The target is the plasmid maintenance system killer protein from the Terrabacteria group.

Target sequence: MEIIYDDNEVEKVFNDFEMMKRKKGAEITRKIKNRYDILVAAINFMEYLNITPGKPHALQQNRKGQYAVSVDKNKRLIIEPITDNNDLSPKALEKCEKVIIKGVIDYHGGKETTYIP

Starting binder: QAEDEDDDMDEEELEELIRVFMKMFIRAIERLPKAGGGSPDDRKKLIKQIRRVIRLMFFLVRRLFKNRQRRRKKRRKKRRKKKAQ

Predicted structure:
């Protein structure tokens, strides 16, 4: 799929996995890269949701329209599909070939913090 | 060139990722006959996906075998060192 990034700081990190490895460590970087490689290879967003490890799921409230996929116990990759009229039906996601990587979020004790950028 | 430093990769993660790309490959192959009657762009997308997935699978399988060989050598070294103590 076509991947764009929420801002220049997210893009910088996801375009340089060696820098991510230096800043965040090898283990977490490998897990993020695995989720990223599946996203690149998937033909549409519905395929990504169906095939990707880490229990991809829709988010609610302030992140409605975004999806989370676990990269470890507490960290999730946040992805927003680009669809016509923000349609999130299975049929619309099957036509979705473009996504935004929002970043990686760390969840601890019900609190959300930015992990990447 | 320097030796590949991915010998610390989790073998279970490699196997899972190989399985993911295998499923993508099978689904793409199943779709190809249907795309032959449709848009040329749909067929081109499937062929492009198949090529990408095949390359990724070969890369991952090669890393899996290298990791297994390195782990086997490390276990032999530890056993010899432990016996020498």
């Amino acid at each position: 799929m076509e991947i764009i990034y929420d801002d220049n700081e997210v893009e910088k990190v996801f375009n340089d996995f060696e820098m991510m490895k230096r800043k965040k460590g090898a283990e977490i970087t490998r897990k993020i890269k695995n989720r990223y490689d599946i996203l690149v290879a998937a033909i549409n967003f519905m395929e990504y949701l169906n095939i990707t490890p880490g229990k991809p799921h829709a988010l609610q409230q302030n992140r409605k329209g975004q999806y989370a996929v676990s990269v470890d116990k507490n960290k999730r990759l946040i992805i927003e599909p680009i669809t016509d009229n923000n349609d999130l039906s299975p049929k619309a996601l099957e036509k979705c070939e473009k996504v935004i990587i929002k970043g990686v979020i760390d969840y601890h004790g019900g609190k959300e913090t930015t992990y990447i950028p | 060139q320097a030796e590949d430093e991915d010998d610390d990769m989790d073998e279970e993660e490699l196997e899972e990722l190989i399985r993911v790309f295998m499923k993508m490959f099978i689904r793409a192959i199943e779709r190809l006959p249907k795309a032959g009657g449709g848009s040329p762009d749909d067929r081109k997308k499937l062929i492009k996906q198949i090529r990408r997935v095949i390359r990724l699978m070969f890369f991952l399988v090669r890393r899996l075998f290298k990791n297994r060989q390195r782990r086997r050598k490390k276990r032999r070294k530890k056993r010899r060192k432990k016996k020498a103590q």

All structures and binding outcomes here are computed predictions, not measurements.

What happens when E13, in the binder's first helix, becomes tryptophan?

Result: E13W is predicted to destabilize the complex. The glutamate forms a salt bridge with the target's R30 and rests against K31. Tryptophan lies against K31 and R35 but has no charge to offer R30, which probably explains the setback. The starting design remains the incumbent, the best so far.

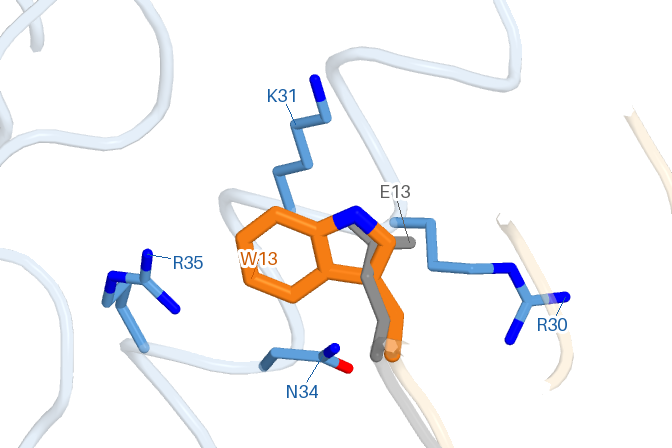
E13W beside target residues R30, K31, N34 and R35, with the old side chain gray, the new one orange and the target's residues blue. Throughout, dashed lines are the polar contacts of just the one model drawn; the discussion ignores those that don't recur across predictions.

How does M24F, further along that helix, fare?

Result: It is expected to hurt badly. Methionine nestles among the target's I38, A41, A42 and I51, while the mutant cannot be placed reliably on the target. A rigid ring may be too bulky for a space that a flexible chain fits.

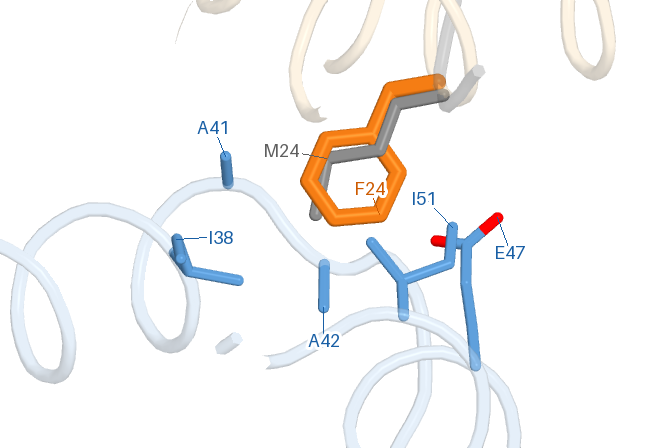
M24F with target residues I38, A41, A42, E47 and I51.

Suppose the binder takes E13Q and L17F together?

Result: The pair is predicted to destabilize the complex severely, and no dependable binding arrangement emerges. Glutamine removes the charge that pairs with the target's R30, and phenylalanine adds bulk where leucine meets the target's N34 and I38. Either mutation, or both, could be responsible.

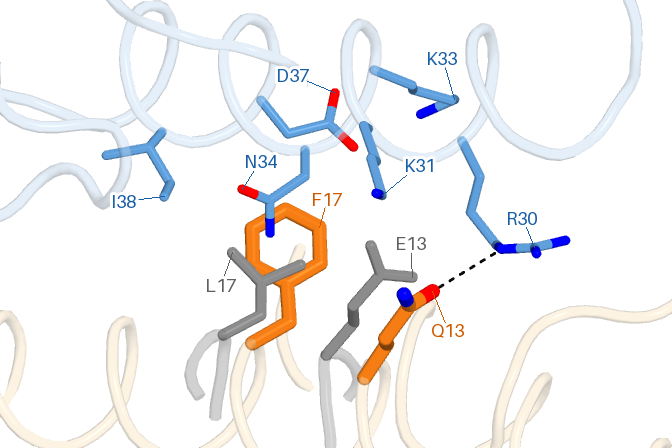
L17F and E13Q with target residues R30, K31, K33, N34, D37 and I38.

What does F21L do in the first helix?

Result: This step is expected to hurt greatly. The phenylalanine covers D37, I38 and A41 on a target helix, and with leucine the binder's placement becomes uncertain. Leucine is also hydrophobic, so the ring's size and flat shape seem to matter.

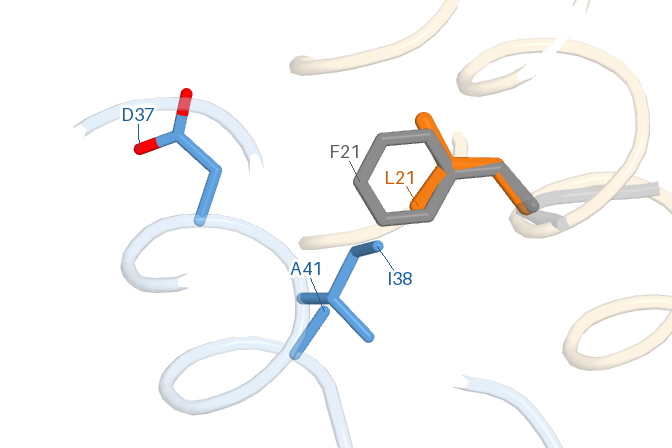
F21L with target residues D37, I38 and A41.

And if the binder's E13 is trimmed to alanine?

Result: E13A is predicted to destabilize the complex. A backbone hydrogen bond to the target's N34 appears, and the binder's M9 settles against the target's E27. These apparently do not make up for losing the R30 salt bridge and the packing on K31.

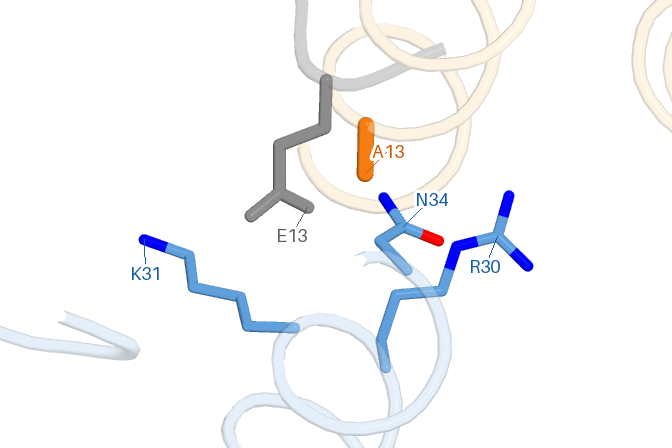
E13A with target residues R30, K31 and N34.

What comes of K45Y, in the binder's second helix?

Result: The mutation is predicted to destabilize the complex sharply. Lysine lies against E97, in a target loop, and forms a salt bridge with it. Tyrosine cannot supply that positive charge, which may be why the mutant finds no convincing position on the target.

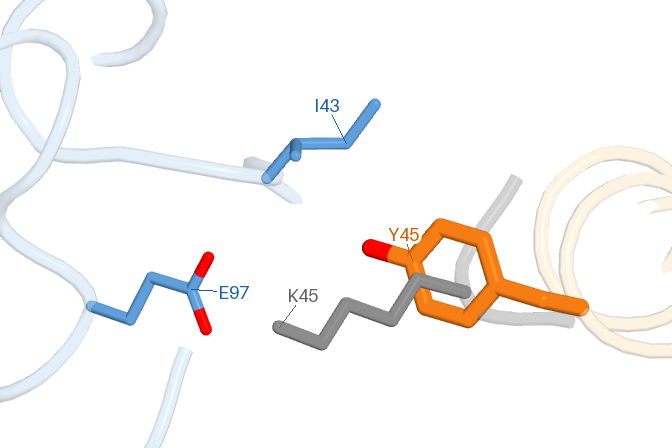
K45Y with target residues I43 and E97.

What about E13D, which shortens the binder's side chain by one carbon?

Result: E13D is predicted to stabilize the complex, and this design becomes the incumbent. Aspartate keeps the packing on the target's K31, forms salt bridges with both R30 and K31, and adds a backbone hydrogen bond to N34. The binder's E16 also pairs with the target's R35. Set beside tryptophan and alanine, this suggests that negative charge matters here and that the shorter chain positions it better.

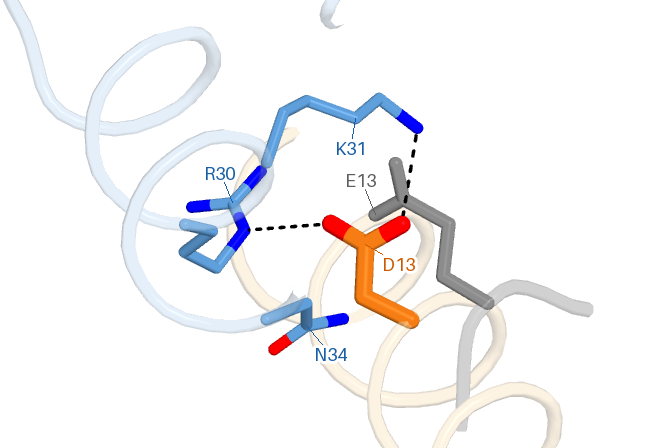
E13D with target residues R30, K31 and N34.

How does the new incumbent respond to F21P?

Result: Proline is expected to hurt severely, leaving no trustworthy model of the complex. As with leucine, the ring that covers the target's D37, I38 and A41 is gone. Proline also lacks the backbone NH that a helix needs, so it may distort the binder itself.

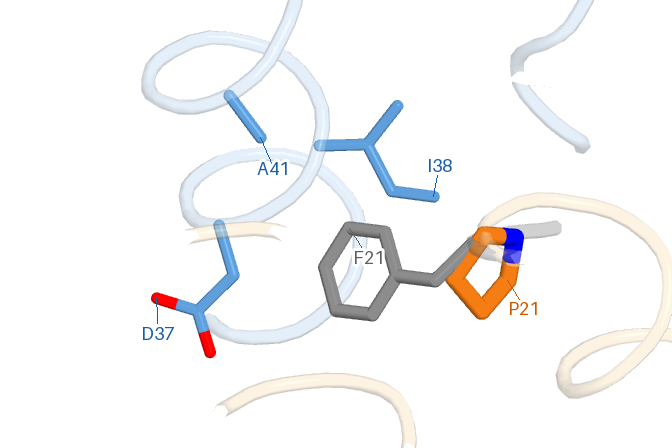
F21P with target residues D37, I38 and A41.

What is the effect of V20I, one extra carbon in the first helix?

Result: It is predicted to destabilize the complex. Isoleucine touches the target's I38, I51 and P53, just as valine does. Elsewhere, however, the binder's D13 loses its hydrogen bond to N34, E16 its salt bridge with R35, and M24 its contact with I38. The added bulk may nudge the helix.

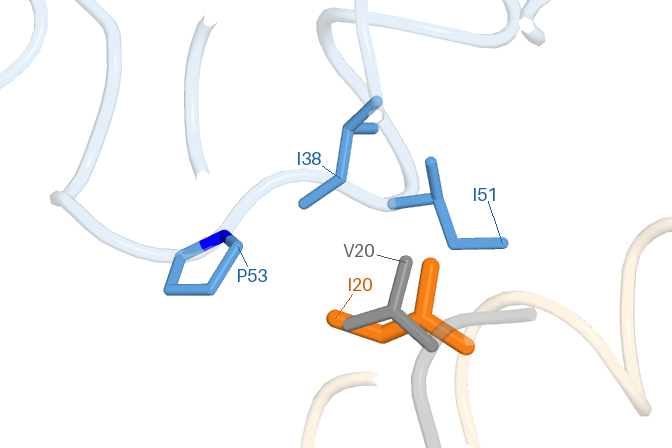
V20I with target residues I38, I51 and P53.

What follows from combining D6K and L17D in the first helix?

Result: Together they are expected to hurt. The binder's D6 has a salt bridge with the target's R30, whereas lysine only grazes A26 and E27. Aspartate at 17 hydrogen-bonds to the target's N34 but gives up leucine's hydrophobic contact with I38. The binder's L56 gains contact with the target's D37, while D13, E16 and M24 suffer the same losses as with V20I. The two mutations' effects cannot be separated.

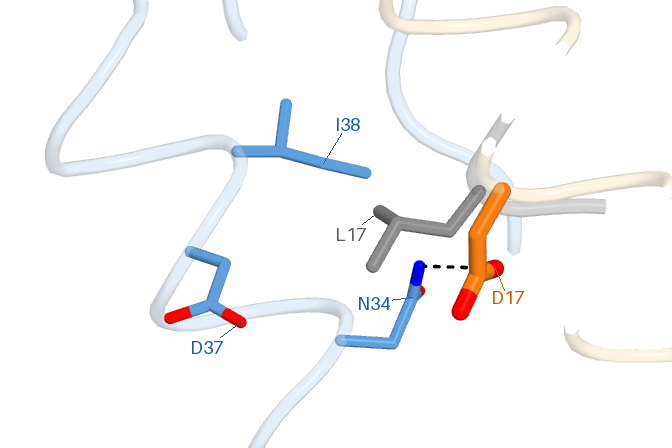
L17D with target residues N34, D37 and I38.

Where does L56K, in the second helix, lead?

Result: L56K is predicted to stabilize the complex and is carried forward. Leucine merely brushes the target's A41, but lysine lies against D37 and forms a salt bridge with it. That pairing seems to outweigh the nearby positive charge of the target's K33, along with the loss of the binder's E16 bridge to R35 and its K45 contact with I43.

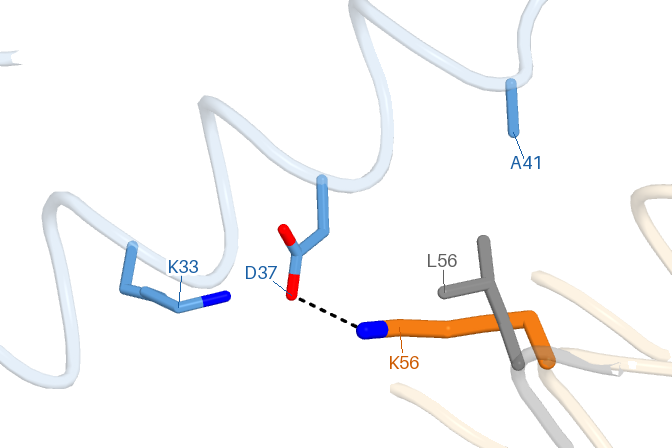
L56K with target residues K33, D37 and A41.

How does V20I behave on this incumbent when joined by R27Q?

Result: The pair is expected to make no real difference, so the incumbent stays. Isoleucine again keeps valine's contacts with the target's I38, I51 and P53. Arginine at 27 skims the target's E47, N50 and I51, and glutamine skims E47 and I51. The binder's M9 gains contact with the target's E27. Since both the background and the accompanying mutation differ from the earlier V20I step, R27Q cannot be credited with a rescue.

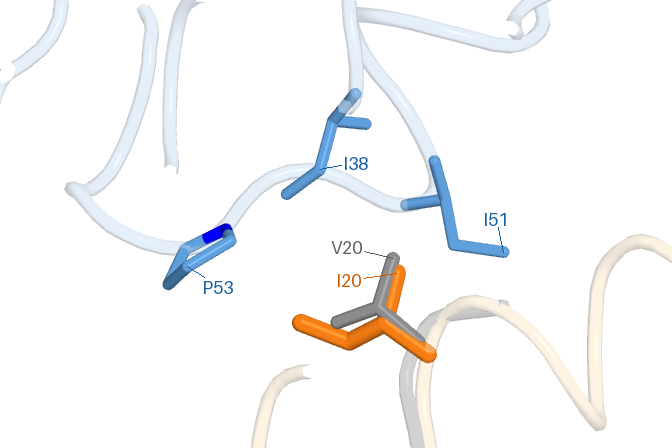
V20I with target residues I38, I51 and P53.

What if D10A and K23I remove two charges from the first helix?

Result: The combination is expected to help, and both mutations join the incumbent. Alanine rests against the target's R30 as aspartate does, while isoleucine touches the target's I51 more lightly than lysine. The new contacts lie elsewhere: the binder's D6 forms a salt bridge with R30, and its M9 meets E27. The helix's N-terminal end may sit better, but neither mutation can claim the gain alone.

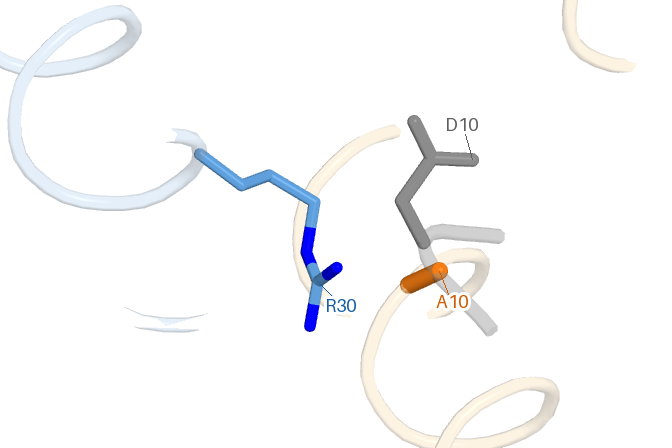
D10A with target residue R30.

What does V53R bring to the second helix?

Result: It is predicted to destabilize the complex greatly. Valine has no lasting contact with the target. Arginine lies against A41, hydrogen-bonds to its backbone and forms a salt bridge with E47. Meanwhile the binder's Q49 loses its hydrogen bonds to those same target residues, and K45 no longer packs against E97. Arginine appears to displace interactions worth more than its own.

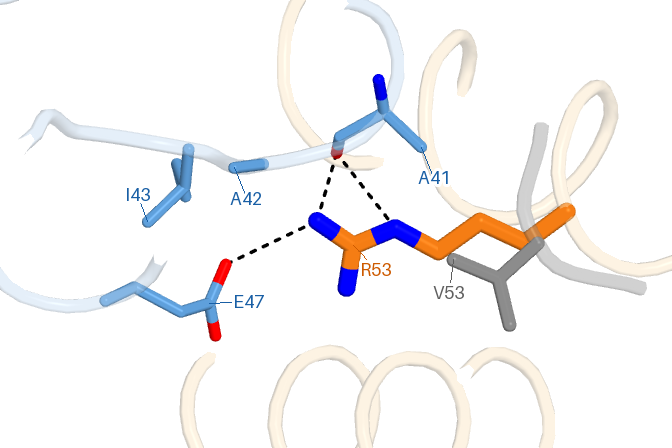
V53R with target residues A41, A42, I43 and E47.

How does M9T, near the binder's N-terminus, compare?

Result: M9T is predicted to leave the complex about as stable as before, and it is not kept. Threonine sits against the target's E27 just as methionine does, suggesting that this contact does not need a long hydrophobic chain.

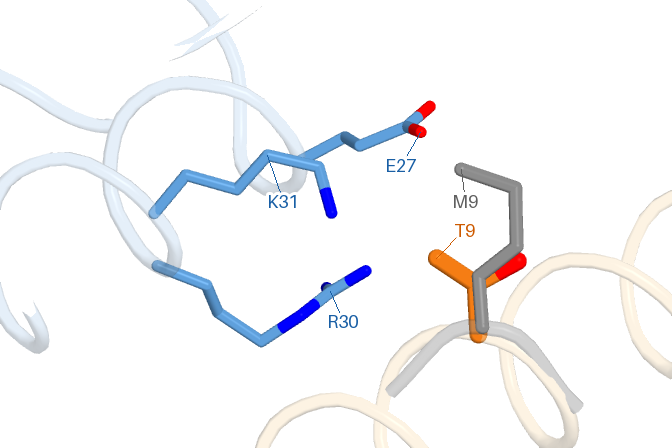
M9T with target residues E27, R30 and K31.

And what if M9T is paired with M24L?

Result: This step is expected neither to help nor to hurt appreciably, and the incumbent stands. Threonine again meets the target's E27. At 24, methionine now touches the target's A41 and I51, and leucine touches E47 and I51. Since M9T alone changes little, leucine seems tolerated where phenylalanine is not.

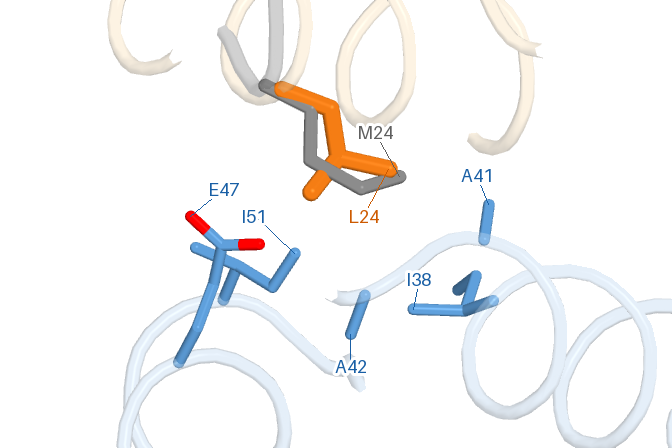
M24L with target residues I38, A41, A42, E47 and I51.

The best design overall carries D10A, E13D, K23I and L56K. It is predicted to form a far more stable complex than the starting binder, with a confidently modelled interface.

Final binder: QAEDEDDDMAEEDLEELIRVFMIMFIRAIERLPKAGGGSPDDRKKLIKQIRRVIRKMFFLVRRLFKNRQRRRKKRRKKRRKKKAQ

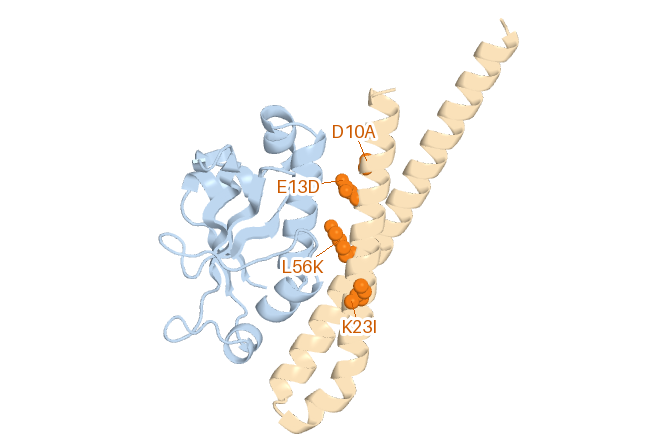
The whole final complex, with the target pale blue, the binder pale orange and side chains that differ from the start as orange spheres.

So what does this target want from a binder? The predictions favor a close-fitting hydrophobic face on the first helix, with L17, V20, F21 and M24 covering the target's I38, A41, I51 and P53. They prefer phenylalanine at 21, accept methionine or leucine at 24, and show no gain from enlarging V20.

Around that face, they favor complementary charges. A short acidic residue at binder position 13 engages the target's R30 and K31, with D6 also reaching R30. Lysines at 45 and 56 meet the target's E97 and D37. The final model also pairs the binder's R31 with the target's E47, and has Q49 and R52 hydrogen-bonding to the target's A41 backbone, though none of these was mutated. Binder position 9 looks permissive, and A10 and I23 are favored as a pair.

The predictions disfavor uncharged replacements at 13 and 45, an aromatic ring at 24, leucine or proline at 21, and an arginine at 53 that competes with Q49. Both designs that replace L17 also fare worse, although each carries a second mutation.